The binder covers a surface made mostly of beta strands on the large ribosomal subunit protein uL3c from Porphyra purpurea. Phenylalanine, valine and leucine side chains lie there among polar groups and accessible stretches of backbone. The binder is an 80-residue minibinder that meets this surface with two helices.

The target sequence is: MSVGILGTKVGMTQFFDETGLSIPVTVIQVGPCVITQIKSMSTDGYNAIQVGYKQVVEQKLSKPLLGHLKKSQSPPLKYLREYLVESIEDFEVSQVFSTNIFEVGQKVNVSSKSIGKGFSGYQKRHHFSRGPMSHGSKNHRQPGSIGAGTTPGRVYPGKNMAGQMGNKKVTIKNLQIVSINIENDLLLLKGAVPGKQGALVKVSK

The starting binder is: GDAEDRALLERMRRELRRMERQMARMLARMASLERQVAERAGEGTPLARRLAAALKQLQEQYNAYIMKYIVAFQEWRRRQ

A model of the two together, with the target as the first chain:
Amino acid sequence: MSVGILGTKVGMTQFFDETGLSIPVTVIQVGPCVITQIKSMSTDGYNAIQVGYKQVVEQKLSKPLLGHLKKSQSPPLKYLREYLVESIEDFEVSQVFSTNIFEVGQKVNVSSKSIGKGFSGYQKRHHFSRGPMSHGSKNHRQPGSIGAGTTPGRVYPGKNMAGQMGNKKVTIKNLQIVSINIENDLLLLKGAVPGKQGALVKVSK
Amino acid sequence: GDAEDRALLERMRRELRRMERQMARMLARMASLERQVAERAGEGTPLARRLAAALKQLQEQYNAYIMKYIVAFQEWRRRQ
């Protein structure tokens, strides 16, 4: 099992490579991630690190979680993930990972928990949605036509699939880093990444 | 207050739409340049070189612009 940096899938766009070819890229906001806890074989029976991602206001976290994070002097972090490691000697609590550990041209693996639970039924149901219809001549389509997918790219709170119960891990290997924006913690990867816009993803070497 | 926040979000959305239109214009210009470069492929003339350079420059400008758009889009979403 490999350590990775956590991030959020922003979306896909078009990018021109150095040869002038138009390529599809996935934009991921990566980190910053903080090591919140280190587990050792002697104390815990295995070697692992706990990584936190996405600072939130304290009111969004339970008091036990806040207590845990305060013990390690960590900020309030929405996502915590544990990763097995071979050795804990290279890791410290409060250590921060960001986009600066990556270089353009590197190959990385991206994992996310897909919405595989609940079968395709949940996704198929959305094509019959009664969302606002397209208008207009070129968009003259009958009410109830689903092929257009005309609901604007809005994401409604509470309209997520019940896919929060999705547990199937999907990993895409050997995605090339096309561009890095360190100032805004953005990583651009060639190709597609599993998950919806806003999905939590893991990026590892 | 809420009225000020709504006004800010609306201004940001207008700017995003402006940027989207500019990106569409840049893509259209690139398509035109791509045809001109292809028509003169292999000629080695000063004009052929200028067209290839203009296309490459526009592609680089587009990549920089899309990055600027992504950053603005993320900020707008964060304030939702």
């Amino acid at each position: 099992m490999s350590v990775g940096i956590l991030g959020t899938k922003v979306g896909m766009t078009q990018f021109f490579d150095e040869t002038g070819l138009s390529i599809p890229v996935t934009v991921i906001q990566v980190g910053p991630c903080v090591i919140t806890q280190i587990k050792s074989m002697s104390t815990d029976g295995y070697n692992a690190i706990q990584v936190g991602y996405k600072q939130v206001v304290e009111q969004k976290l339970s008091k036990p979680l806040l207590g845990h994070l305060k013990k390690s002097q960590s900020p309030p972090l929405k996502y915590l993930r544990e990763y097995l490691v071979e050795s804990i000697e290279d890791f410290e609590v409060s250590q921060v990972f960001s986009t600066n550990i990556f270089e353009v041209g590197q190959k990385v693996n991206v994992s996310s928990k897909s919405i595989g639970k609940g079968f395709s039924g949940y996704q198929k149901r959305h094509h019959f949605s009664r969302g606002p219809m397209s208008h207009g001549s070129k968009n003259h389509r009958q009410p109830g036509s689903i092929g257009a997918g005309t609901t604007p790219g809005r994401v409604y709170p509470g309209k997520n699939m019940a896919g929060q119960m999705g547990n199937k891990k999907v990993t895409i290997k050997n995605l090339q880093i096309v561009s890095i924006n360190i100032e805004n913690d953005l990583l651009l990867l060639k190709g597609a990444v599993p998950g919806k816009q806003g999905a939590l993803v893991k990026v590892s070497k | 207050g809420d009225a000020e926040d709504r006004a800010l979000l609306e201004r940001m959305r207008r700017e995003l739409r402006r940027m989207e239109r500019q990106m569409a214009r840049m893509l259209a210009r690139m398509a035109s340049l791509e045809r001109q470069v292809a028509e003169r492929a292999g000629e080695g003339t000063p004009l052929a070189r200028r067209l290839a350079a203009a296309l490459k420059q526009l592609q680089e400008q587009y990549n920089a612009y899309i990055m600027k758009y992504i950053v603005a889009f993320q900020e707008w979403r964060r304030r939702q």

At one end of the site, binder residues L27 and M30 on the first helix and Q59, Y62 and N63 on the second gather around target F16. The second helix continues across the strands with I66, M67, I70 and V71, until its Q74 reaches target V10 and Q29. Each step makes one or more swaps in the working design, meaning the best binder so far. All structures and changes in binding described here are predictions, and none comes from an experiment.

The first step is Q59->K. The glutamine rests against target F16 and G20 and forms a hydrogen bond to the backbone of G20. Computed binding goes up slightly, and K59 enters the working design. Lysine keeps the same contacts, including the backbone bond, while binder Q74 loses its hydrogen bond to target Q29. These contacts do not explain the small gain.

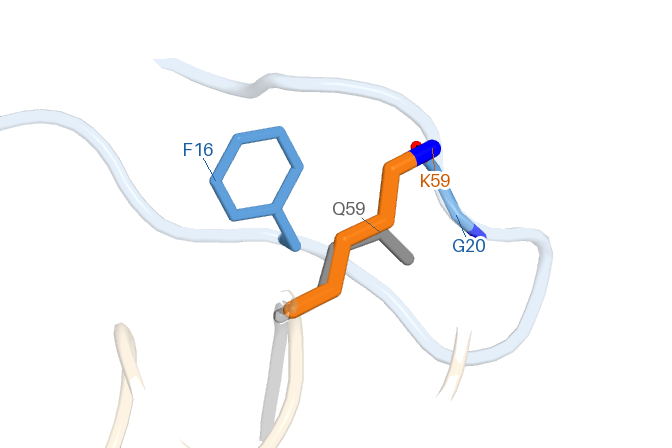
Q59->K beside target F16 and G20, with the old side chain in gray, the new one in orange and target residues in blue. Dashes in these pictures mark polar contacts in a single prediction; only those that persist from model to model count as bonds in the text.

K59->R then replaces the lysine that touches target F16 and bonds to the G20 backbone. The predicted effect is slightly negative, so lysine stays. Arginine still lies against both target residues but lacks the hydrogen bond, and binder N63 no longer nestles against F16. New contacts at the far end, with target V10, Q29 and Q197, apparently do not compensate. Since the charge is unchanged, the likely difference is how well each side chain presents a donor to the backbone.

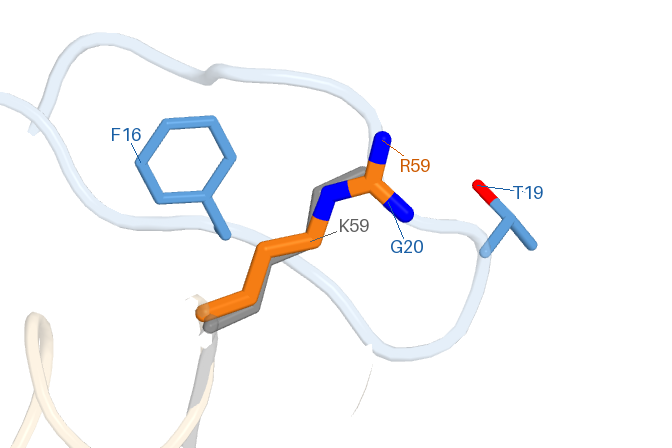
K59->R with target F16, T19 and G20.

The next step combines Y62->F, I66->L and V71->I. Binder Y62 touches target Q14 and F16, I66 touches target T13 and F15, and V71 meets N184 in a target loop. Computed binding goes up, and all three swaps are carried forward. F62 and I71 keep their predecessors' partners, while L66 retains only T13. Elsewhere, binder I70 gains target L186, and binder Q74 recovers its bond to target Q29. The helix may sit better with these nonpolar shapes, but no single swap can take the credit.

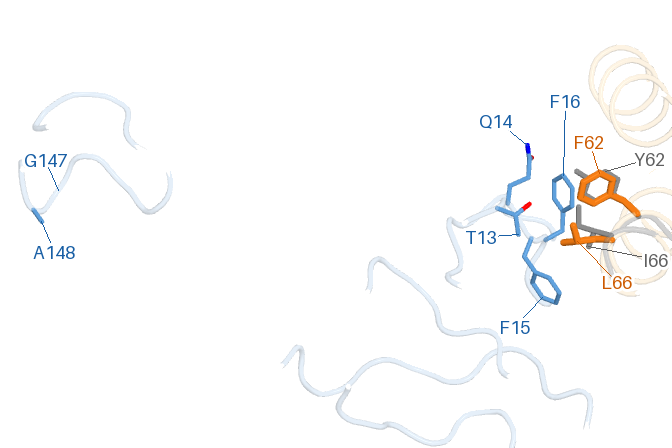
I66->L and Y62->F with target T13, Q14, F15 and F16.

In the working design, binder F73 lies against target V10, and F73->R exchanges that ring for a long, charged side chain. Computed binding is about the same, and the swap is not kept. Arginine finds no lasting partner, the binder moves a little, and the contacts of binder I70 with target L186 and binder Q74 with target Q29 disappear. It is unclear why these losses cost so little, but the ring seems dispensable in this setting.

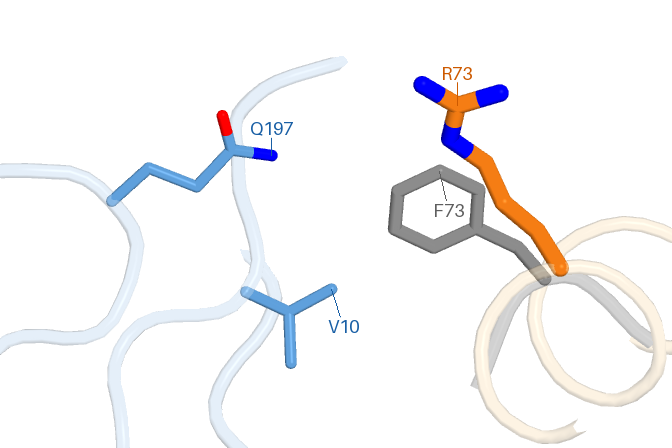
F73->R with target V10 and Q197.

D2->H and D5->M on the first helix come together with Q61->D and A72->L on the second. None of the original residues has a regular partner on the target. The predicted effect is neutral, leaving the working design as it was. The replacements also stay off the target, and a new hydrogen bond from binder R77 to target Q197 brings no evident benefit.

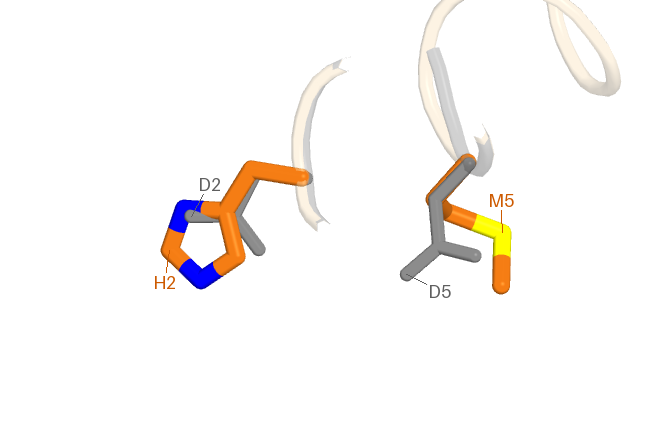
D2->H and D5->M, with no target residue near enough to draw.

The following step makes F62->R, L66->N, I71->S and Q74->S. In that order, the old residues touch target Q14 and F16, T13, N184, and V10, with Q74 also bonding to target Q29. Computed binding falls sharply, and the swaps are discarded. The binder adopts a different orientation, in which R62 bonds to the backbone of target D17 and E18, N66 to the backbone of target F16, and S71 to target N181 and N184, while S74 touches target L186. Polar groups must give up water to form such bonds, so these probably fail to repay the loss of nonpolar packing.

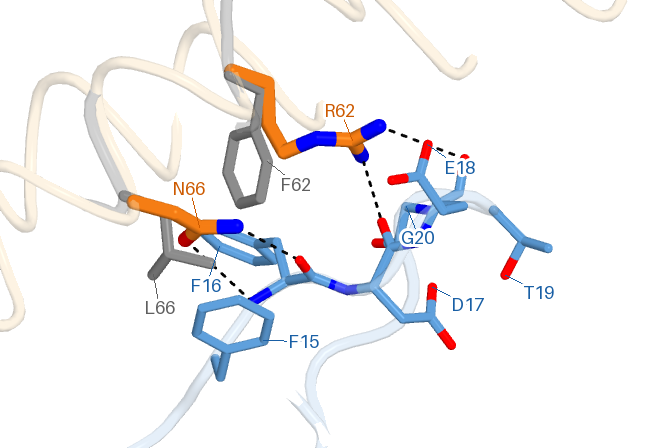
F62->R and L66->N near target F15 through G20, with the old binder laid over the new arrangement.

I71->V, made alone, shortens the side chain that meets target N184 by one carbon. Computed binding holds level, and isoleucine remains. Valine reaches N184 as well, which suggests that the earlier three-swap gain owed little to position 71.

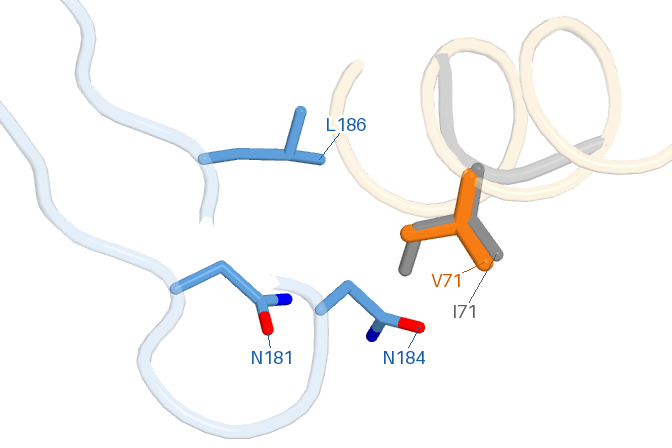
I71->V with target N181, N184 and L186.

Next come L9->V, M30->V and L58->A. Of these binder residues only M30 touches the target, at F16. The prediction shows no real change in binding, and the set is left behind. V30 still reaches F16 and the other two remain out of contact, so a shorter nonpolar side chain appears sufficient beside this ring.

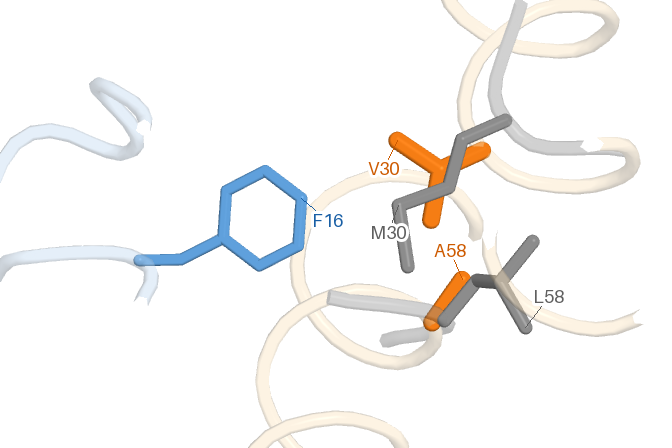
M30->V and L58->A with target F16.

M67->I puts a branched side chain in place of a flexible one that spans target N181 and L188. The predicted effect is negligible, and methionine is retained. Isoleucine holds L188 but lets go of N181, and the binder settles a little differently. The nonpolar contact with L188 may be the more useful of the two.

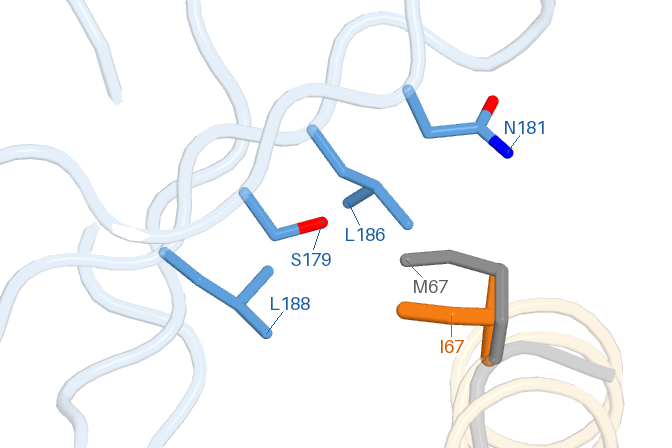
M67->I with target S179, N181, L186 and L188.

Another step joins D2->H, M30->V, Q61->D and Q74->V. Binder D2 and Q61 are off the interface, M30 touches target F16, and Q74 touches target V10 while bonding to Q29. Computed binding edges up, and all four swaps join the working design. V30 keeps F16, V74 keeps V10 without the hydrogen bond, and binder I70 adds target L188. H2 and D61 make no contact. The first three swaps appeared earlier in neutral sets, which points tentatively to V74, a nonpolar match for V10, although it is never tested alone.

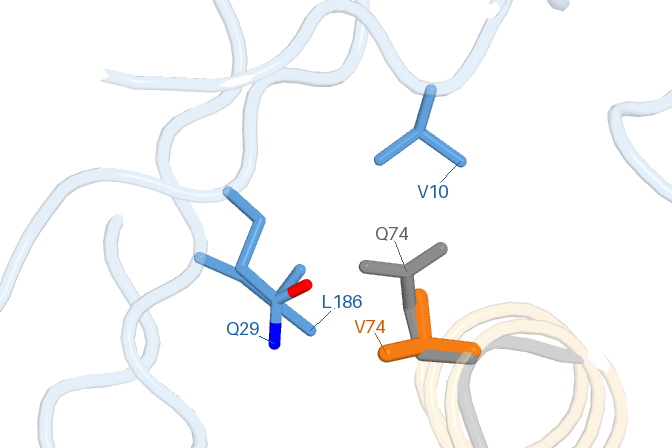
Q74->V with target V10, Q29 and L186, the old binder superimposed on the new arrangement.

K68->R exchanges one positive side chain for another at a binder position that does not engage the target. Computed binding is essentially unchanged, so K68 stays. Arginine does not engage it either. Binder R77 gains a bond to target Q197 while binder I70 loses target L188, changes that may be minor or may offset each other.

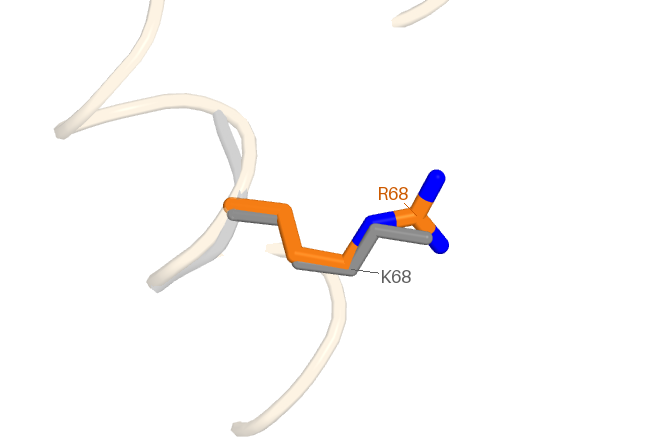
K68->R, with no target residue close enough to show.

L66->I, M67->I, I71->V and F73->R run along the second helix, where the old residues touch target T13, N181 and L188, N184, and V10, respectively. The predicted effect is negative, and none is adopted. I66 adds target F15 and V71 keeps N184, but I67 loses N181 and R73 leaves V10. The binder shifts, its I70 parting from target L188 as its R77 meets target Q197. Three of these swaps were neutral singly in an earlier working design, so small losses may be adding up, though I66 could also contribute.

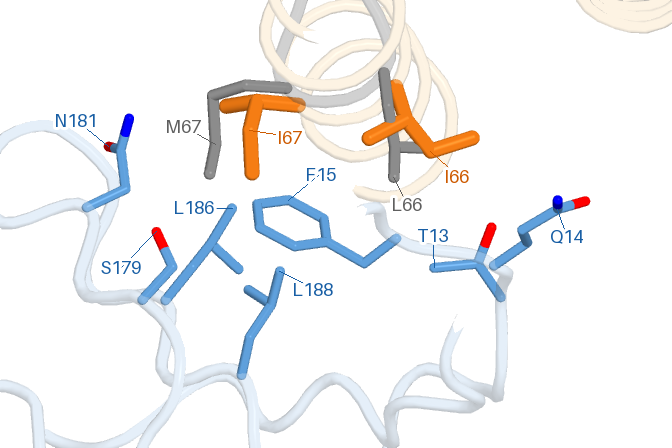
M67->I and L66->I among target residues including T13, F15, N181 and L188.

The next set is A52->P, I71->V, V74->I and E75->D. Binder I71 meets target N184 and V74 meets target V10, while A52 and E75 have no target partner. Computed binding goes down, and the working design stands. V71 keeps its contact and I74 reaches target Q29 as well as V10, but binder I70 loses both target L186 and L188. The bulkier I74 might lift the helix, or proline, which lacks the backbone hydrogen that helices use, might distort it without touching the target. This step cannot separate the causes.

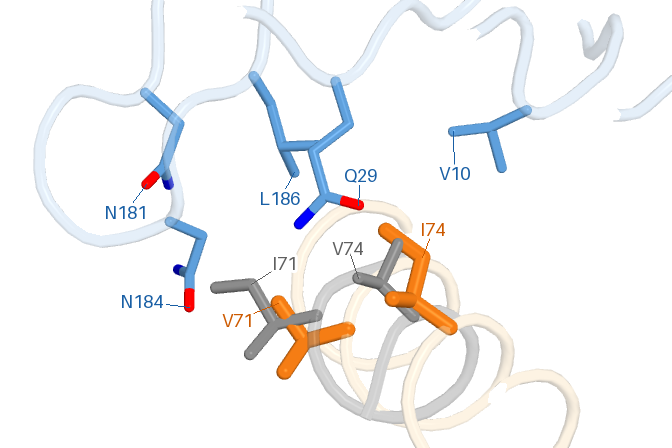
V74->I and I71->V with target V10, Q29, N181, N184 and L186.

A38->R, M67->I, F73->E and V74->M are then tried together. Binder A38 is clear of the target, M67 lies on target N181 and L188, and F73 and V74 share target V10. The predicted effect is strongly negative, and the set is dropped. R38 and E73 have no partner, I67 touches target F15 and L188, and M74 spreads over target V10, Q29 and L186. As the binder moves, its L27 loses target Q14 and F16 and its V30 loses F16, although its M23 now reaches that ring. The disturbed packing around F16 plausibly outweighs the added contacts.

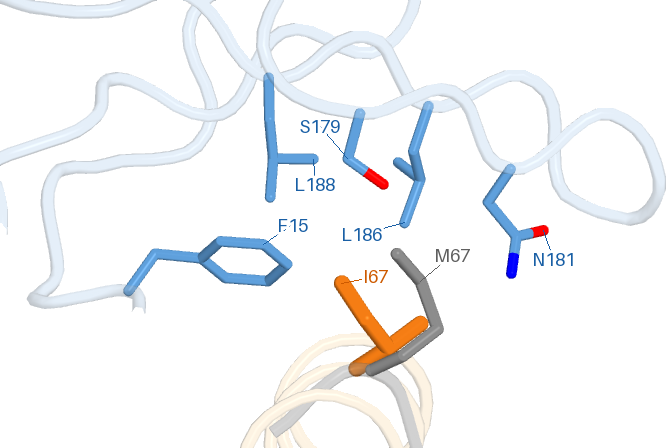
M67->I with target F15, S179, N181, L186 and L188.

M23->L, K59->Q, I71->V and W76->Y form the next step. Binder M23 and W76 lie outside the interface, K59 touches target F16 and G20, and I71 touches target N184. Computed binding hardly moves, and nothing is carried forward. Q59 and V71 preserve those contacts, including the G20 backbone bond, while binder I70 loses target L188. Any advantage of lysine over glutamine seems small enough to vanish in this company.

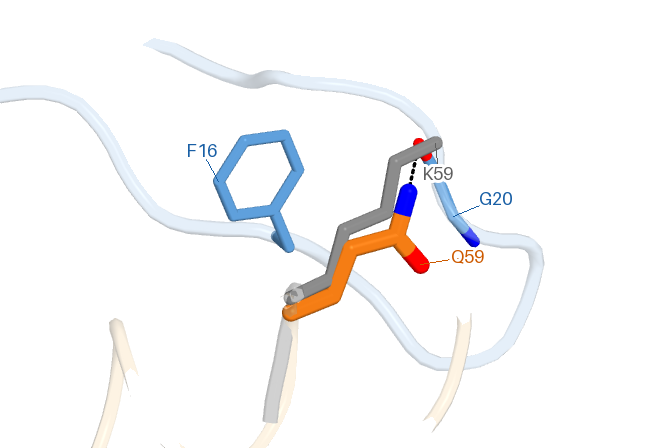
K59->Q with target F16 and G20.

R13->Y changes a residue on the binder's first helix that makes no sustained contact with the target. Computed binding drops steeply, so arginine stays. The tyrosine lies against target Q197, and binder R17 now touches target M12 and T13, bonding to the M12 backbone. In the altered placement, binder L27 and F62 lose target Q14, and binder V30 loses target F16. The new contacts appear to draw the binder away from a better fit around those two residues.

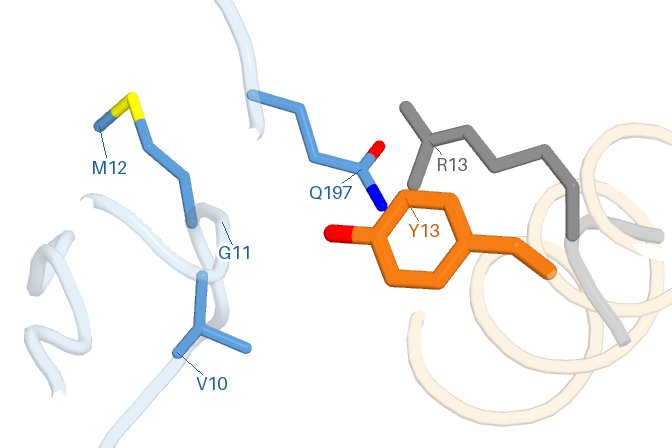
R13->Y with target V10, G11, M12 and Q197, the old binder overlaid on the new arrangement.

L9->A, V30->I and I71->V follow. Binder L9 has no partner on the target, whereas V30 touches target F16 and I71 touches target N184. The predicted effect is close to nil, and the working design is unchanged. Both contacts survive, in keeping with some freedom in side-chain size at positions 30 and 71.

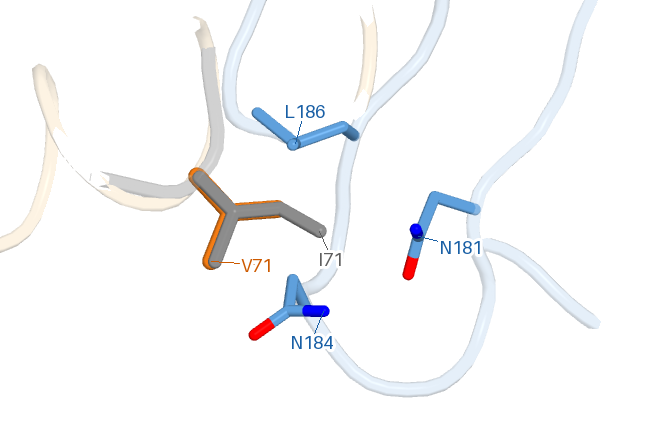
I71->V beside target N181, N184 and L186.

E20->L and M23->S, both away from the interface, are combined with L66->H and F73->Y, where the old residues touch target T13 and V10, respectively. Computed binding stays about where it was, and the swaps are not taken up. H66 bonds to T13 and also touches target F15, while Y73 keeps V10 and bonds to target Q197. Meanwhile, binder I70 trades target L186 and L188 for F15, and binder M67 loses target N181. The new hydrogen bonds may roughly balance the lost packing.

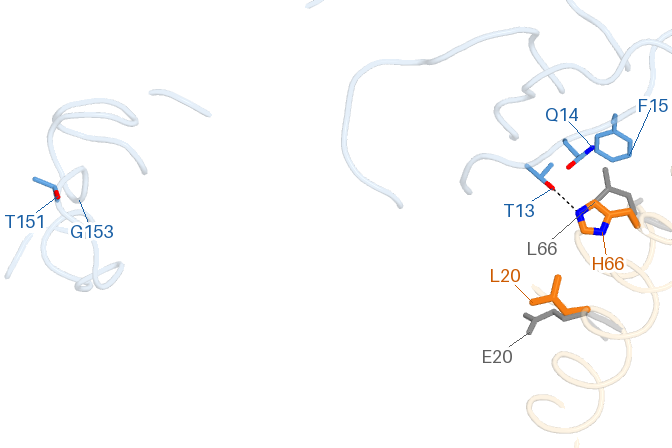
L66->H and E20->L with target T13, Q14, F15, T151 and G153.

The best design of the series carries D2->H, M30->V, Q59->K, Q61->D, Y62->F, I66->L, V71->I and Q74->V. Its computed binding is far above that of the start, and its interface is predicted with confidence.

Its sequence is: GHAEDRALLERMRRELRRMERQMARMLARVASLERQVAERAGEGTPLARRLAAALKQLKEDFNAYLMKYIIAFVEWRRRQ

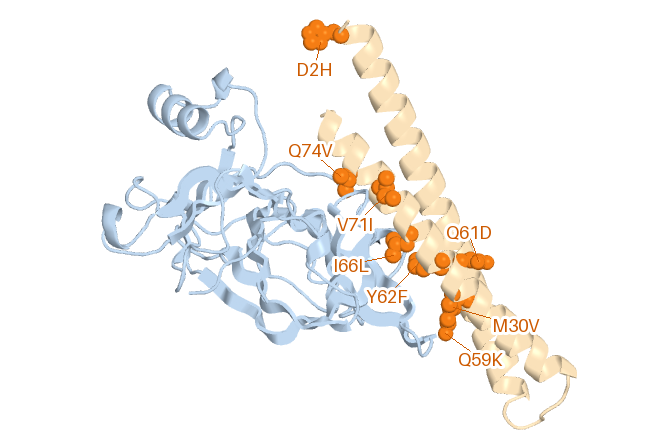
The whole final complex, with the target in pale blue, the binder in pale orange and side chains that differ from the start as orange spheres.

The predictions favor a binder that encloses target F16. Leucine at binder position 27 and phenylalanine at 62 cover both that ring and target Q14, and position 30 accepts nonpolar valine, isoleucine or methionine. Hydrogen bonds to the target backbone flank this cluster, from binder N63 to F16 and from position 59 to G20. Lysine or glutamine supplies the latter, with at most a slight edge for lysine, whereas arginine misses it.

Along the rest of the second helix, the predictions favor mostly nonpolar side chains of moderate size: L66 on target T13, M67 on target N181 and L188, I70 on target V27, L186 and L188, isoleucine or valine at 71 beside target N184, and V74 with F73 on target V10. Positions 27, 63 and 70 are never varied, so their roles rest on modelled contacts alone. Positions 66, 67 and 73 allow some substitution.

The predictions argue against turning this face broadly polar, stacking swaps that each surrender a contact, and possibly placing proline within the helix. They also warn against gaining contacts elsewhere at the expense of the packing around target Q14 and F16, since each large fall in computed binding comes with a rearrangement there.